# Substitutions in a nanobody against a Chromobacterium thioredoxin family protein

The starting design is a nanobody that meets its target, a thioredoxin family protein from Chromobacterium, mainly through its long CDR3 loop. All structures and binding effects described here are computed, and none has been measured.

Target sequence: MKNKIDGVGVEVVKFSTSWCGPCKSYAPVFQKAAEALLGDYSFAEVLPEDVDFRSYGVANVPTTIVFVDGFEQGRKQGAMMTTEQIKQFVEASL

Starting nanobody: QVQLQESGGGLVQAGGSLRLSCAASGSISSFNVMGWYRQAPGKEREFVAGINHVGITKYADSVKGRFTISRDNAKNTVYLQMNSLKPEDTAVYYCAVRELFRGVGVLSRGPGGDYWGQGTQVTVSS

Numbering runs sequentially along each chain, without an antibody scheme. In CDR3, Arg98 lies against target Tyr56 and Phe67, and Phe101 covers target Val13, Ala44 and Val46. Val106 and Leu107 touch a target helix, Ser108 pairs with the strand carrying target Phe43 and Glu45, and Arg109 forms salt bridges with target Glu49 and Asp50. CDR1 and CDR2 gather around target Asp69, Gly70 and Phe71.

Each design is made from the best design so far and compared with it. Substitutions, always in the nanobody, carry forward only where stated.

## Design 1: Asp114His

Q: What does Asp114His do in CDR3?

A: It far outperforms the starting design in silico and is carried forward. Asp114 only grazes target Ser55, whereas histidine rests against Ser55 and Tyr56 and hydrogen-bonds to Ser55 through its backbone. Nanobody Gly112 and Trp116 gain hydrogen bonds to the same helix. A largely neutral ring probably settles there more easily than a carboxylate, which is costly to shield from water.

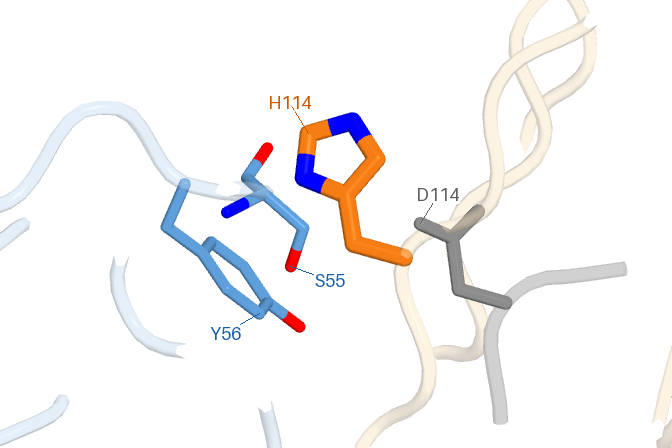
Asp114His beside target Ser55 and Tyr56, with the old side chain gray, the new one orange and target residues blue. These views use one predicted model apiece and draw its polar contacts as dashes; the description keeps to bonds found in a majority of the models.

## Design 2: Lys58Asn

Q: How does Lys58Asn in CDR2 compare?

A: It scores level with the best design so far and is not kept. Lysine and asparagine both lie against target Phe71, suggesting that this contact needs neither a long side chain nor a positive charge.

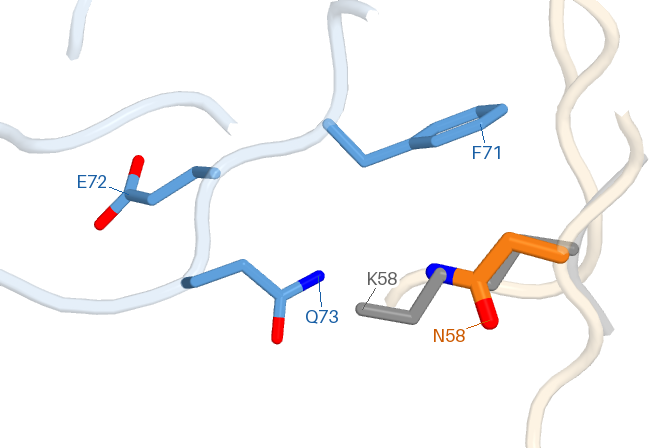
Lys58Asn with target Phe71, Glu72 and Gln73.

## Design 3: Glu99Leu and Leu100Gln

Q: What follows from Glu99Leu and Leu100Gln together in CDR3?

A: The pair is predicted to be very damaging. Position 99 just brushes target Tyr56 either way. Gln100 keeps leucine's contacts with target Glu11 and Gly70 and adds hydrogen bonds to Glu11 and the Gly7 backbone. Further along, nanobody Gly110 loses its backbone pairing with target Glu45, and Gly113 replaces Gly112 in bonding to Tyr56. A shifted loop may outweigh the new bonds, but neither substitution can be singled out.

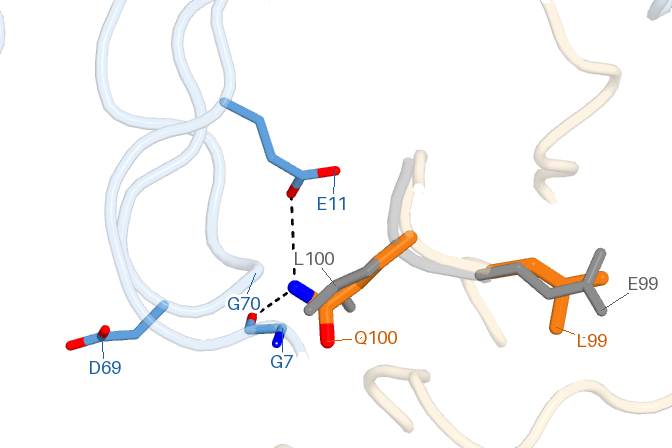
Glu99Leu and Leu100Gln with target Gly7, Glu11, Asp69 and Gly70.

## Design 4: Asn52Lys

Q: What happens with Asn52Lys in CDR2?

A: The calculation strongly disfavors it. Asn52 hydrogen-bonds to the backbone of target Asp69. Lysine trades that bond for a salt bridge with Asp69, and nanobody Leu100 leaves target Gly70. The short amide may position this region better than a flexible, exposed charge pair can.

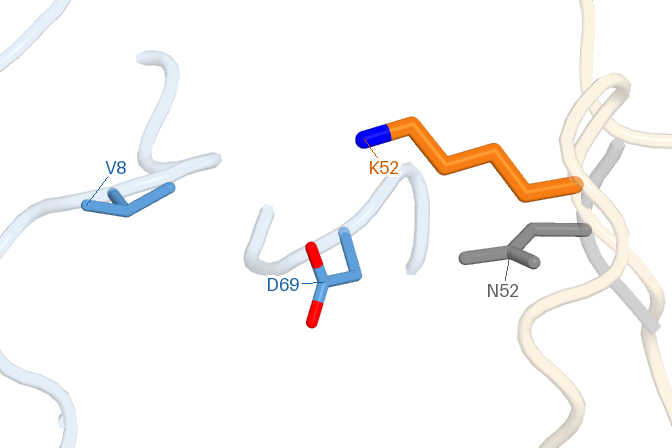
Asn52Lys with target Val8 and Asp69.

## Design 5: Lys58Asn and His114Asp

Q: How does Lys58Asn fare alongside His114Asp?

A: This design scores far below the best design so far. Asn58 still meets target Phe71. Asp114 touches target Tyr56, but histidine's contacts with Ser55 disappear, as does the bond from nanobody Trp116. Since Lys58Asn alone makes little difference, the return to aspartate is the likely cause.

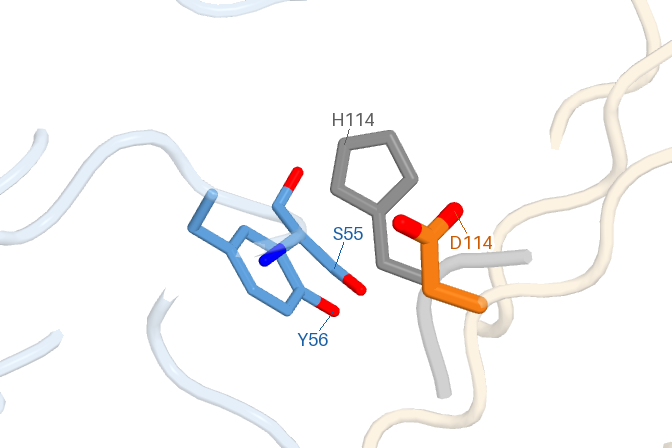
His114Asp with target Ser55 and Tyr56.

## Design 6: Thr57Arg

Q: What is the effect of Thr57Arg in CDR2?

A: It is predicted to be tolerated, without enough gain to be kept. Both residues only skim target Phe71, so the added length and charge probably point away from the interface.

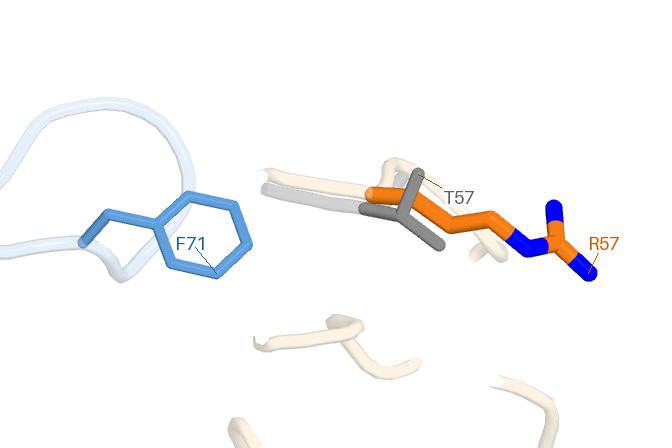
Thr57Arg near target Phe71.

## Design 7: Gly50Ser

Q: What does Gly50Ser do at the start of CDR2?

A: It is expected to hurt badly. Gly50 sits at the fringe of target Phe71, and with serine the calculation finds no reliable binding arrangement, so no new contacts can be read. Even a small side chain may crowd this spot or disturb the nanobody's local shape.

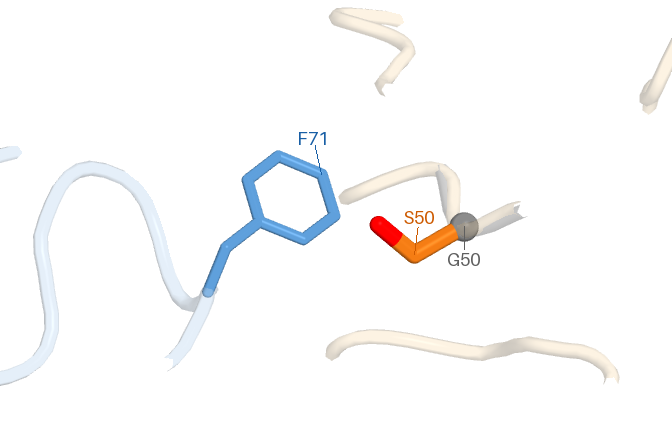
Gly50Ser near target Phe71, with the variant overlaid on the earlier design's pose.

## Design 8: Gly50Pro

Q: How does Gly50Pro compare at the same position?

A: It underperforms by a wide margin in silico. Proline makes fuller contact with target Phe71 than glycine does, but nanobody Ile56 moves from target Asp69 to Phe71, and Leu100 loses target Gly70. Filling the space seems to displace neighboring residues.

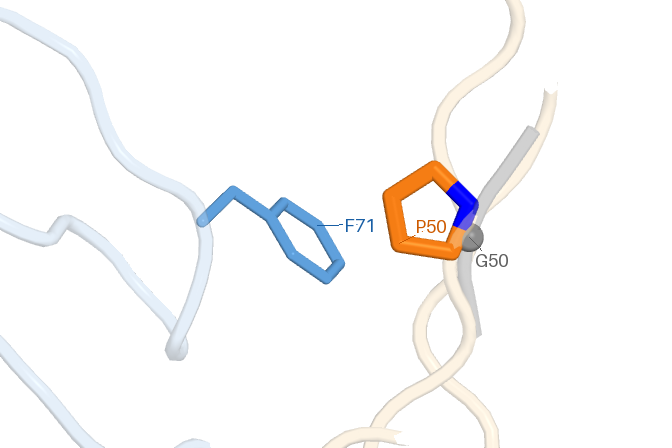
Gly50Pro beside target Phe71.

## Design 9: Val33Pro

Q: What comes of Val33Pro in CDR1?

A: A large penalty is predicted. Valine sits against target Gly70 and Phe71, while proline hardly reaches either. Nanobody Leu100 also loses Gly70, and His114 loses its hydrogen bond to target Ser55. Valine's branched side chain probably fills this spot better, and proline may also strain the backbone.

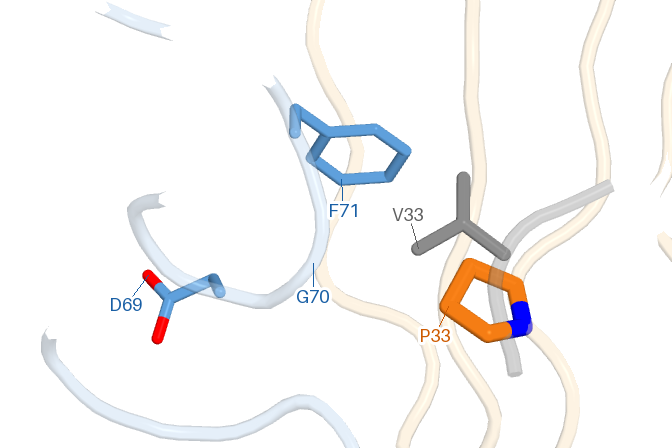
Val33Pro with target Asp69, Gly70 and Phe71.

## Design 10: Phe101Ile and Gly112Arg

Q: How do Phe101Ile and Gly112Arg fare together in CDR3?

A: They score below the best design so far. Ile101 keeps the backbone bond to target Glu11 and the contact with Ala44, but gives up Val13, Val46 and Tyr56. Arg112 retains glycine's backbone bond to Tyr56, while nanobody Gly110 loses its pairing with target Glu45. Poorer coverage of the hydrophobic patch is a plausible cause, though arginine may contribute.

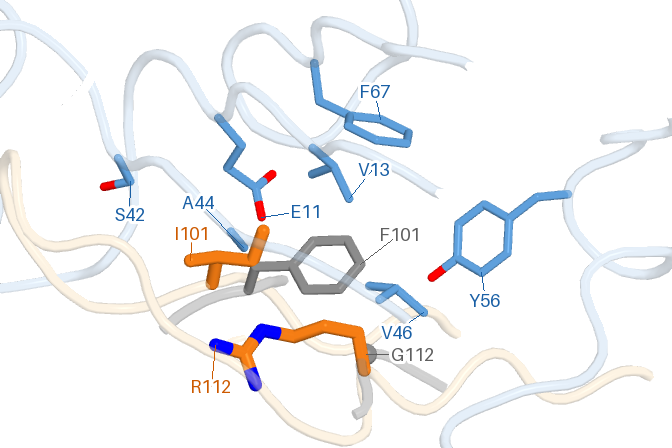
Phe101Ile and Gly112Arg with target Glu11, Val13, Ala44, Val46 and Tyr56.

## Design 11: Arg98Asn

Q: What does Arg98Asn change near the base of CDR3?

A: It is heavily disfavored by the calculation. In the best design so far, Arg98 forms a salt bridge with target Glu11, lies along Tyr56 and Phe67, and bonds to the Gly70 backbone. Asparagine keeps the Gly70 bond and adds one to Tyr56, but loses the salt bridge and the aromatic packing. This site appears to need arginine's reach and charge.

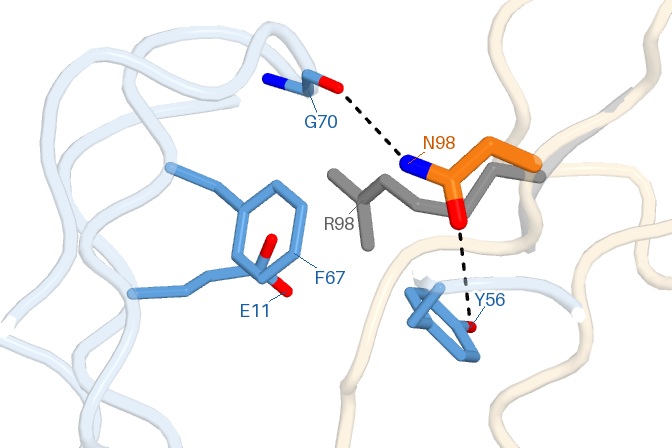
Arg98Asn with target Glu11, Tyr56, Phe67 and Gly70.

## Design 12: Leu100Pro and His114Asp

Q: What results from combining Leu100Pro with His114Asp?

A: The combination falls far behind in silico, and no dependable pose emerges. The substitutions remove the leucine that meets target Glu11 and Gly70 and the histidine that meets Ser55 and Tyr56. Aspartate at 114 is already disfavored, so proline's share of the loss is unknown.

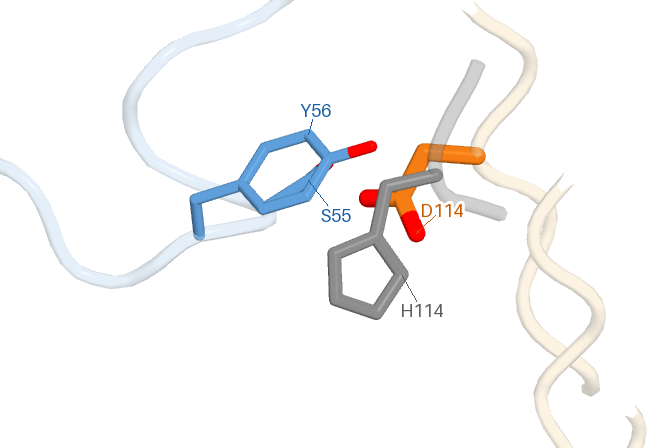
His114Asp with target Ser55 and Tyr56.

## Design 13: Arg109Tyr and Pro111Tyr

Q: How do Arg109Tyr and Pro111Tyr in CDR3 compare?

A: The predicted outcome is about unchanged, and neither is kept. Tyr109 touches target Glu45, giving up arginine's contact with Leu47 and salt bridge with Asp50. Tyr111 rests on Asp50, which proline only grazes. Either the salt bridge matters little or the new contacts offset its loss.

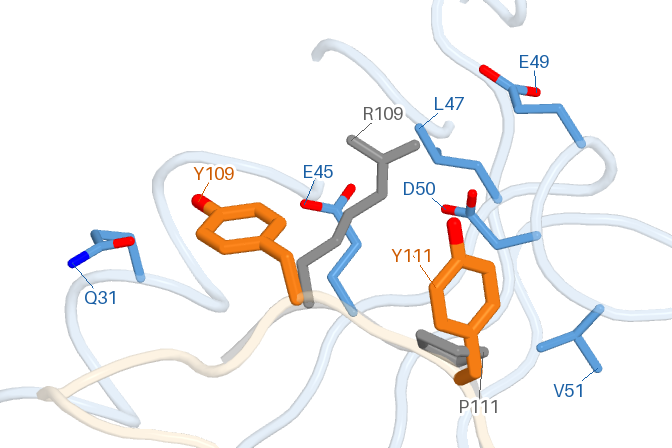
Arg109Tyr and Pro111Tyr with target Glu45, Leu47, Glu49 and Asp50.

## Design 14: Phe101Tyr and Leu107Trp

Q: What do Phe101Tyr and Leu107Trp do together in CDR3?

A: They are expected to hurt. Tyr101 still covers target Val13, Ala44 and Val46, but now hydrogen-bonds to Tyr56 instead of stacking against it. Trp107 touches target Gln31 and Phe43, losing leucine's contacts with Phe30, Ala44 and Glu45, and nanobody Gly110 unpairs from Glu45. Tryptophan may be too bulky between helix and strand, although the two effects cannot be separated.

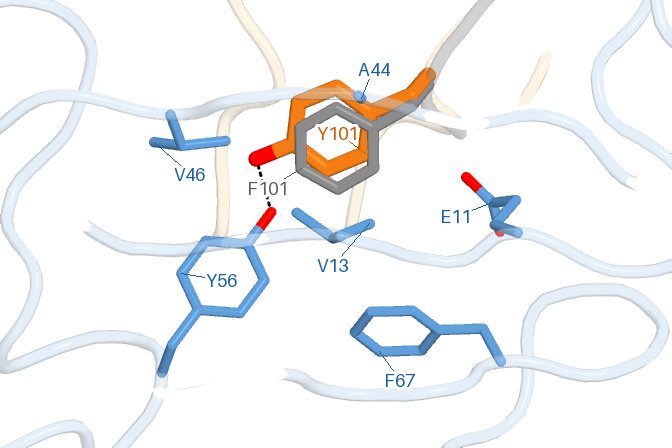
Phe101Tyr with target Glu11, Val13, Ala44, Val46 and Tyr56.

## Design 15: Pro111Lys

Q: What is the effect of Pro111Lys in CDR3?

A: It is predicted to be advantageous and joins His114 in the best design so far. Lysine lies against target Asp50, which proline scarcely reaches. A positive charge plausibly suits this acidic loop, though no salt bridge appears. Elsewhere, nanobody Lys58 gains a bond to the target Glu72 backbone while Phe101, Leu107 and Arg109 each lose some packing, so the contacts explain the gain only partly.

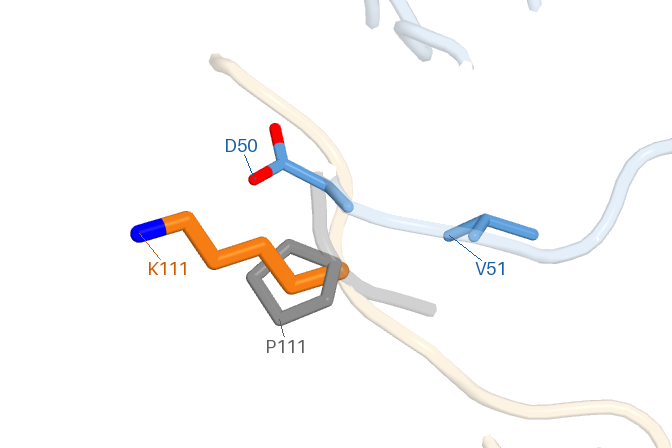
Pro111Lys with target Asp50 and Val51.

## Design 16: Ser108Asp

Q: What happens with Ser108Asp in CDR3?

A: The calculation is about indifferent, and serine stays. Aspartate loses serine's side-chain bond to the backbone of target Phe43 but preserves the backbone pairing with Phe43 and Glu45. The main chain seems to do most of the work here.

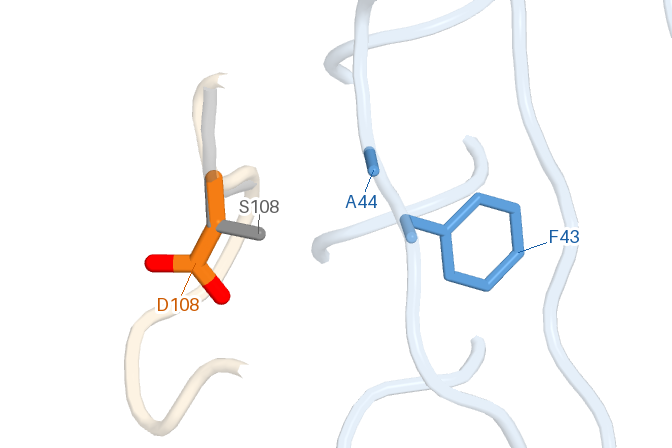
Ser108Asp with target Phe43 and Ala44.

## Design 17: Ile51Asn

Q: How does Ile51Asn in CDR2 fare?

A: It scores on a par with the best design so far and is not kept. Either residue is only marginally in touch with target Phe71. Nanobody Phe47 gains contact with that ring while Lys58 loses its bond to target Glu72, with little apparent net effect.

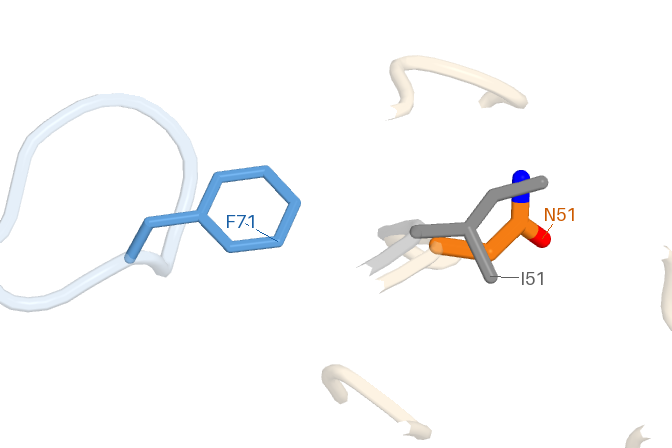
Ile51Asn near target Phe71.

## Design 18: Gly50Trp

Q: What does Gly50Trp do in CDR2?

A: It is predicted to be severely damaging, and the calculation cannot place the nanobody with confidence. Serine, proline and tryptophan all fare poorly despite their different chemistry, suggesting that this spot beside target Phe71 needs glycine's minimal size or backbone freedom.

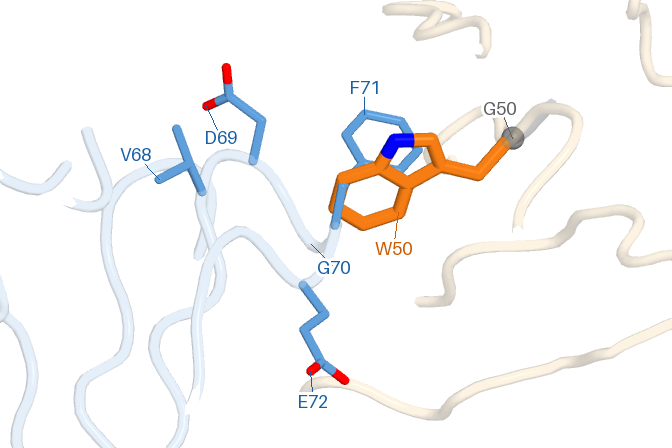
Gly50Trp near target Val68, Asp69, Gly70, Phe71 and Glu72, with the variant overlaid on the earlier design's pose.

## Design 19: Lys58Leu and Leu107Val

Q: How do Lys58Leu in CDR2 and Leu107Val in CDR3 compare as a pair?

A: They outperform the best design so far in silico, and both are kept. Leu58 gives up lysine's hydrogen bonds to target Glu72 and Gln73 but stays against Phe71, a natural partner for a hydrophobic side chain. Val107 keeps target Phe30, Phe43 and Ala44 and adds Gln31 and Glu45, perhaps because its smaller size lets the loop sit closer. Nanobody Val106 and Arg109 lose contact with target Leu38 and Leu47, respectively. Neither substitution can be credited alone.

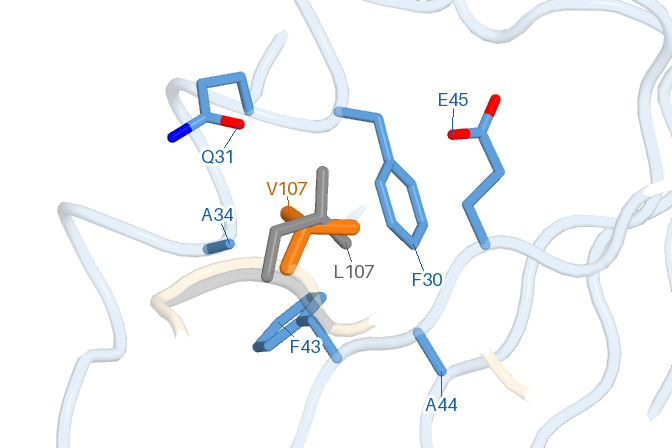
Leu107Val with target Phe30, Gln31, Ala34, Phe43, Ala44 and Glu45.

## The final design and what the target wants

Design 19 is the best overall, carrying Lys58Leu, Leu107Val, Pro111Lys and Asp114His. It scores far above the starting design, and its predicted interface is confident.

Final nanobody: QVQLQESGGGLVQAGGSLRLSCAASGSISSFNVMGWYRQAPGKEREFVAGINHVGITLYADSVKGRFTISRDNAKNTVYLQMNSLKPEDTAVYYCAVRELFRGVGVVSRGKGGHYWGQGTQVTVSS

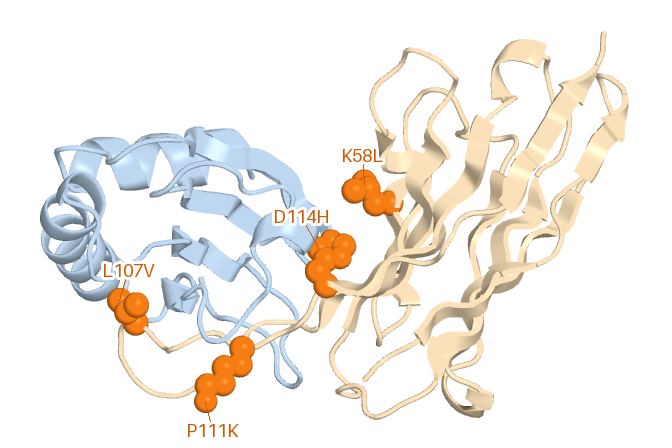
The final complex, with the target pale blue, the nanobody pale orange and side chains that differ from the start as orange spheres.

The predictions favor a CDR3 that reaches several target surfaces at once. They prefer histidine to aspartate at nanobody position 114, against target Ser55 and Tyr56, and a long, positive arginine at 98, between target Glu11 and the Tyr56 and Phe67 rings. Lysine at 111 suits the region around target Asp50. Backbone pairing from 108 and 110 holds the target's Phe43 to Glu45 strand. Paired substitutions point, less firmly, to phenylalanine at 101 over target Val13 and Val46, and a compact hydrophobic residue at 107.

Around target Asp69 to Phe71, the predictions favor keeping nanobody Val33, Gly50 and Asn52, with leucine acceptable at 58. Positions 51 and 57 and the side chain at 108 appear more forgiving. The changes to avoid are a side chain at 50, proline at 33, a short residue at 98, aspartate at 114, and trading Asn52's bond to the target backbone for a salt bridge.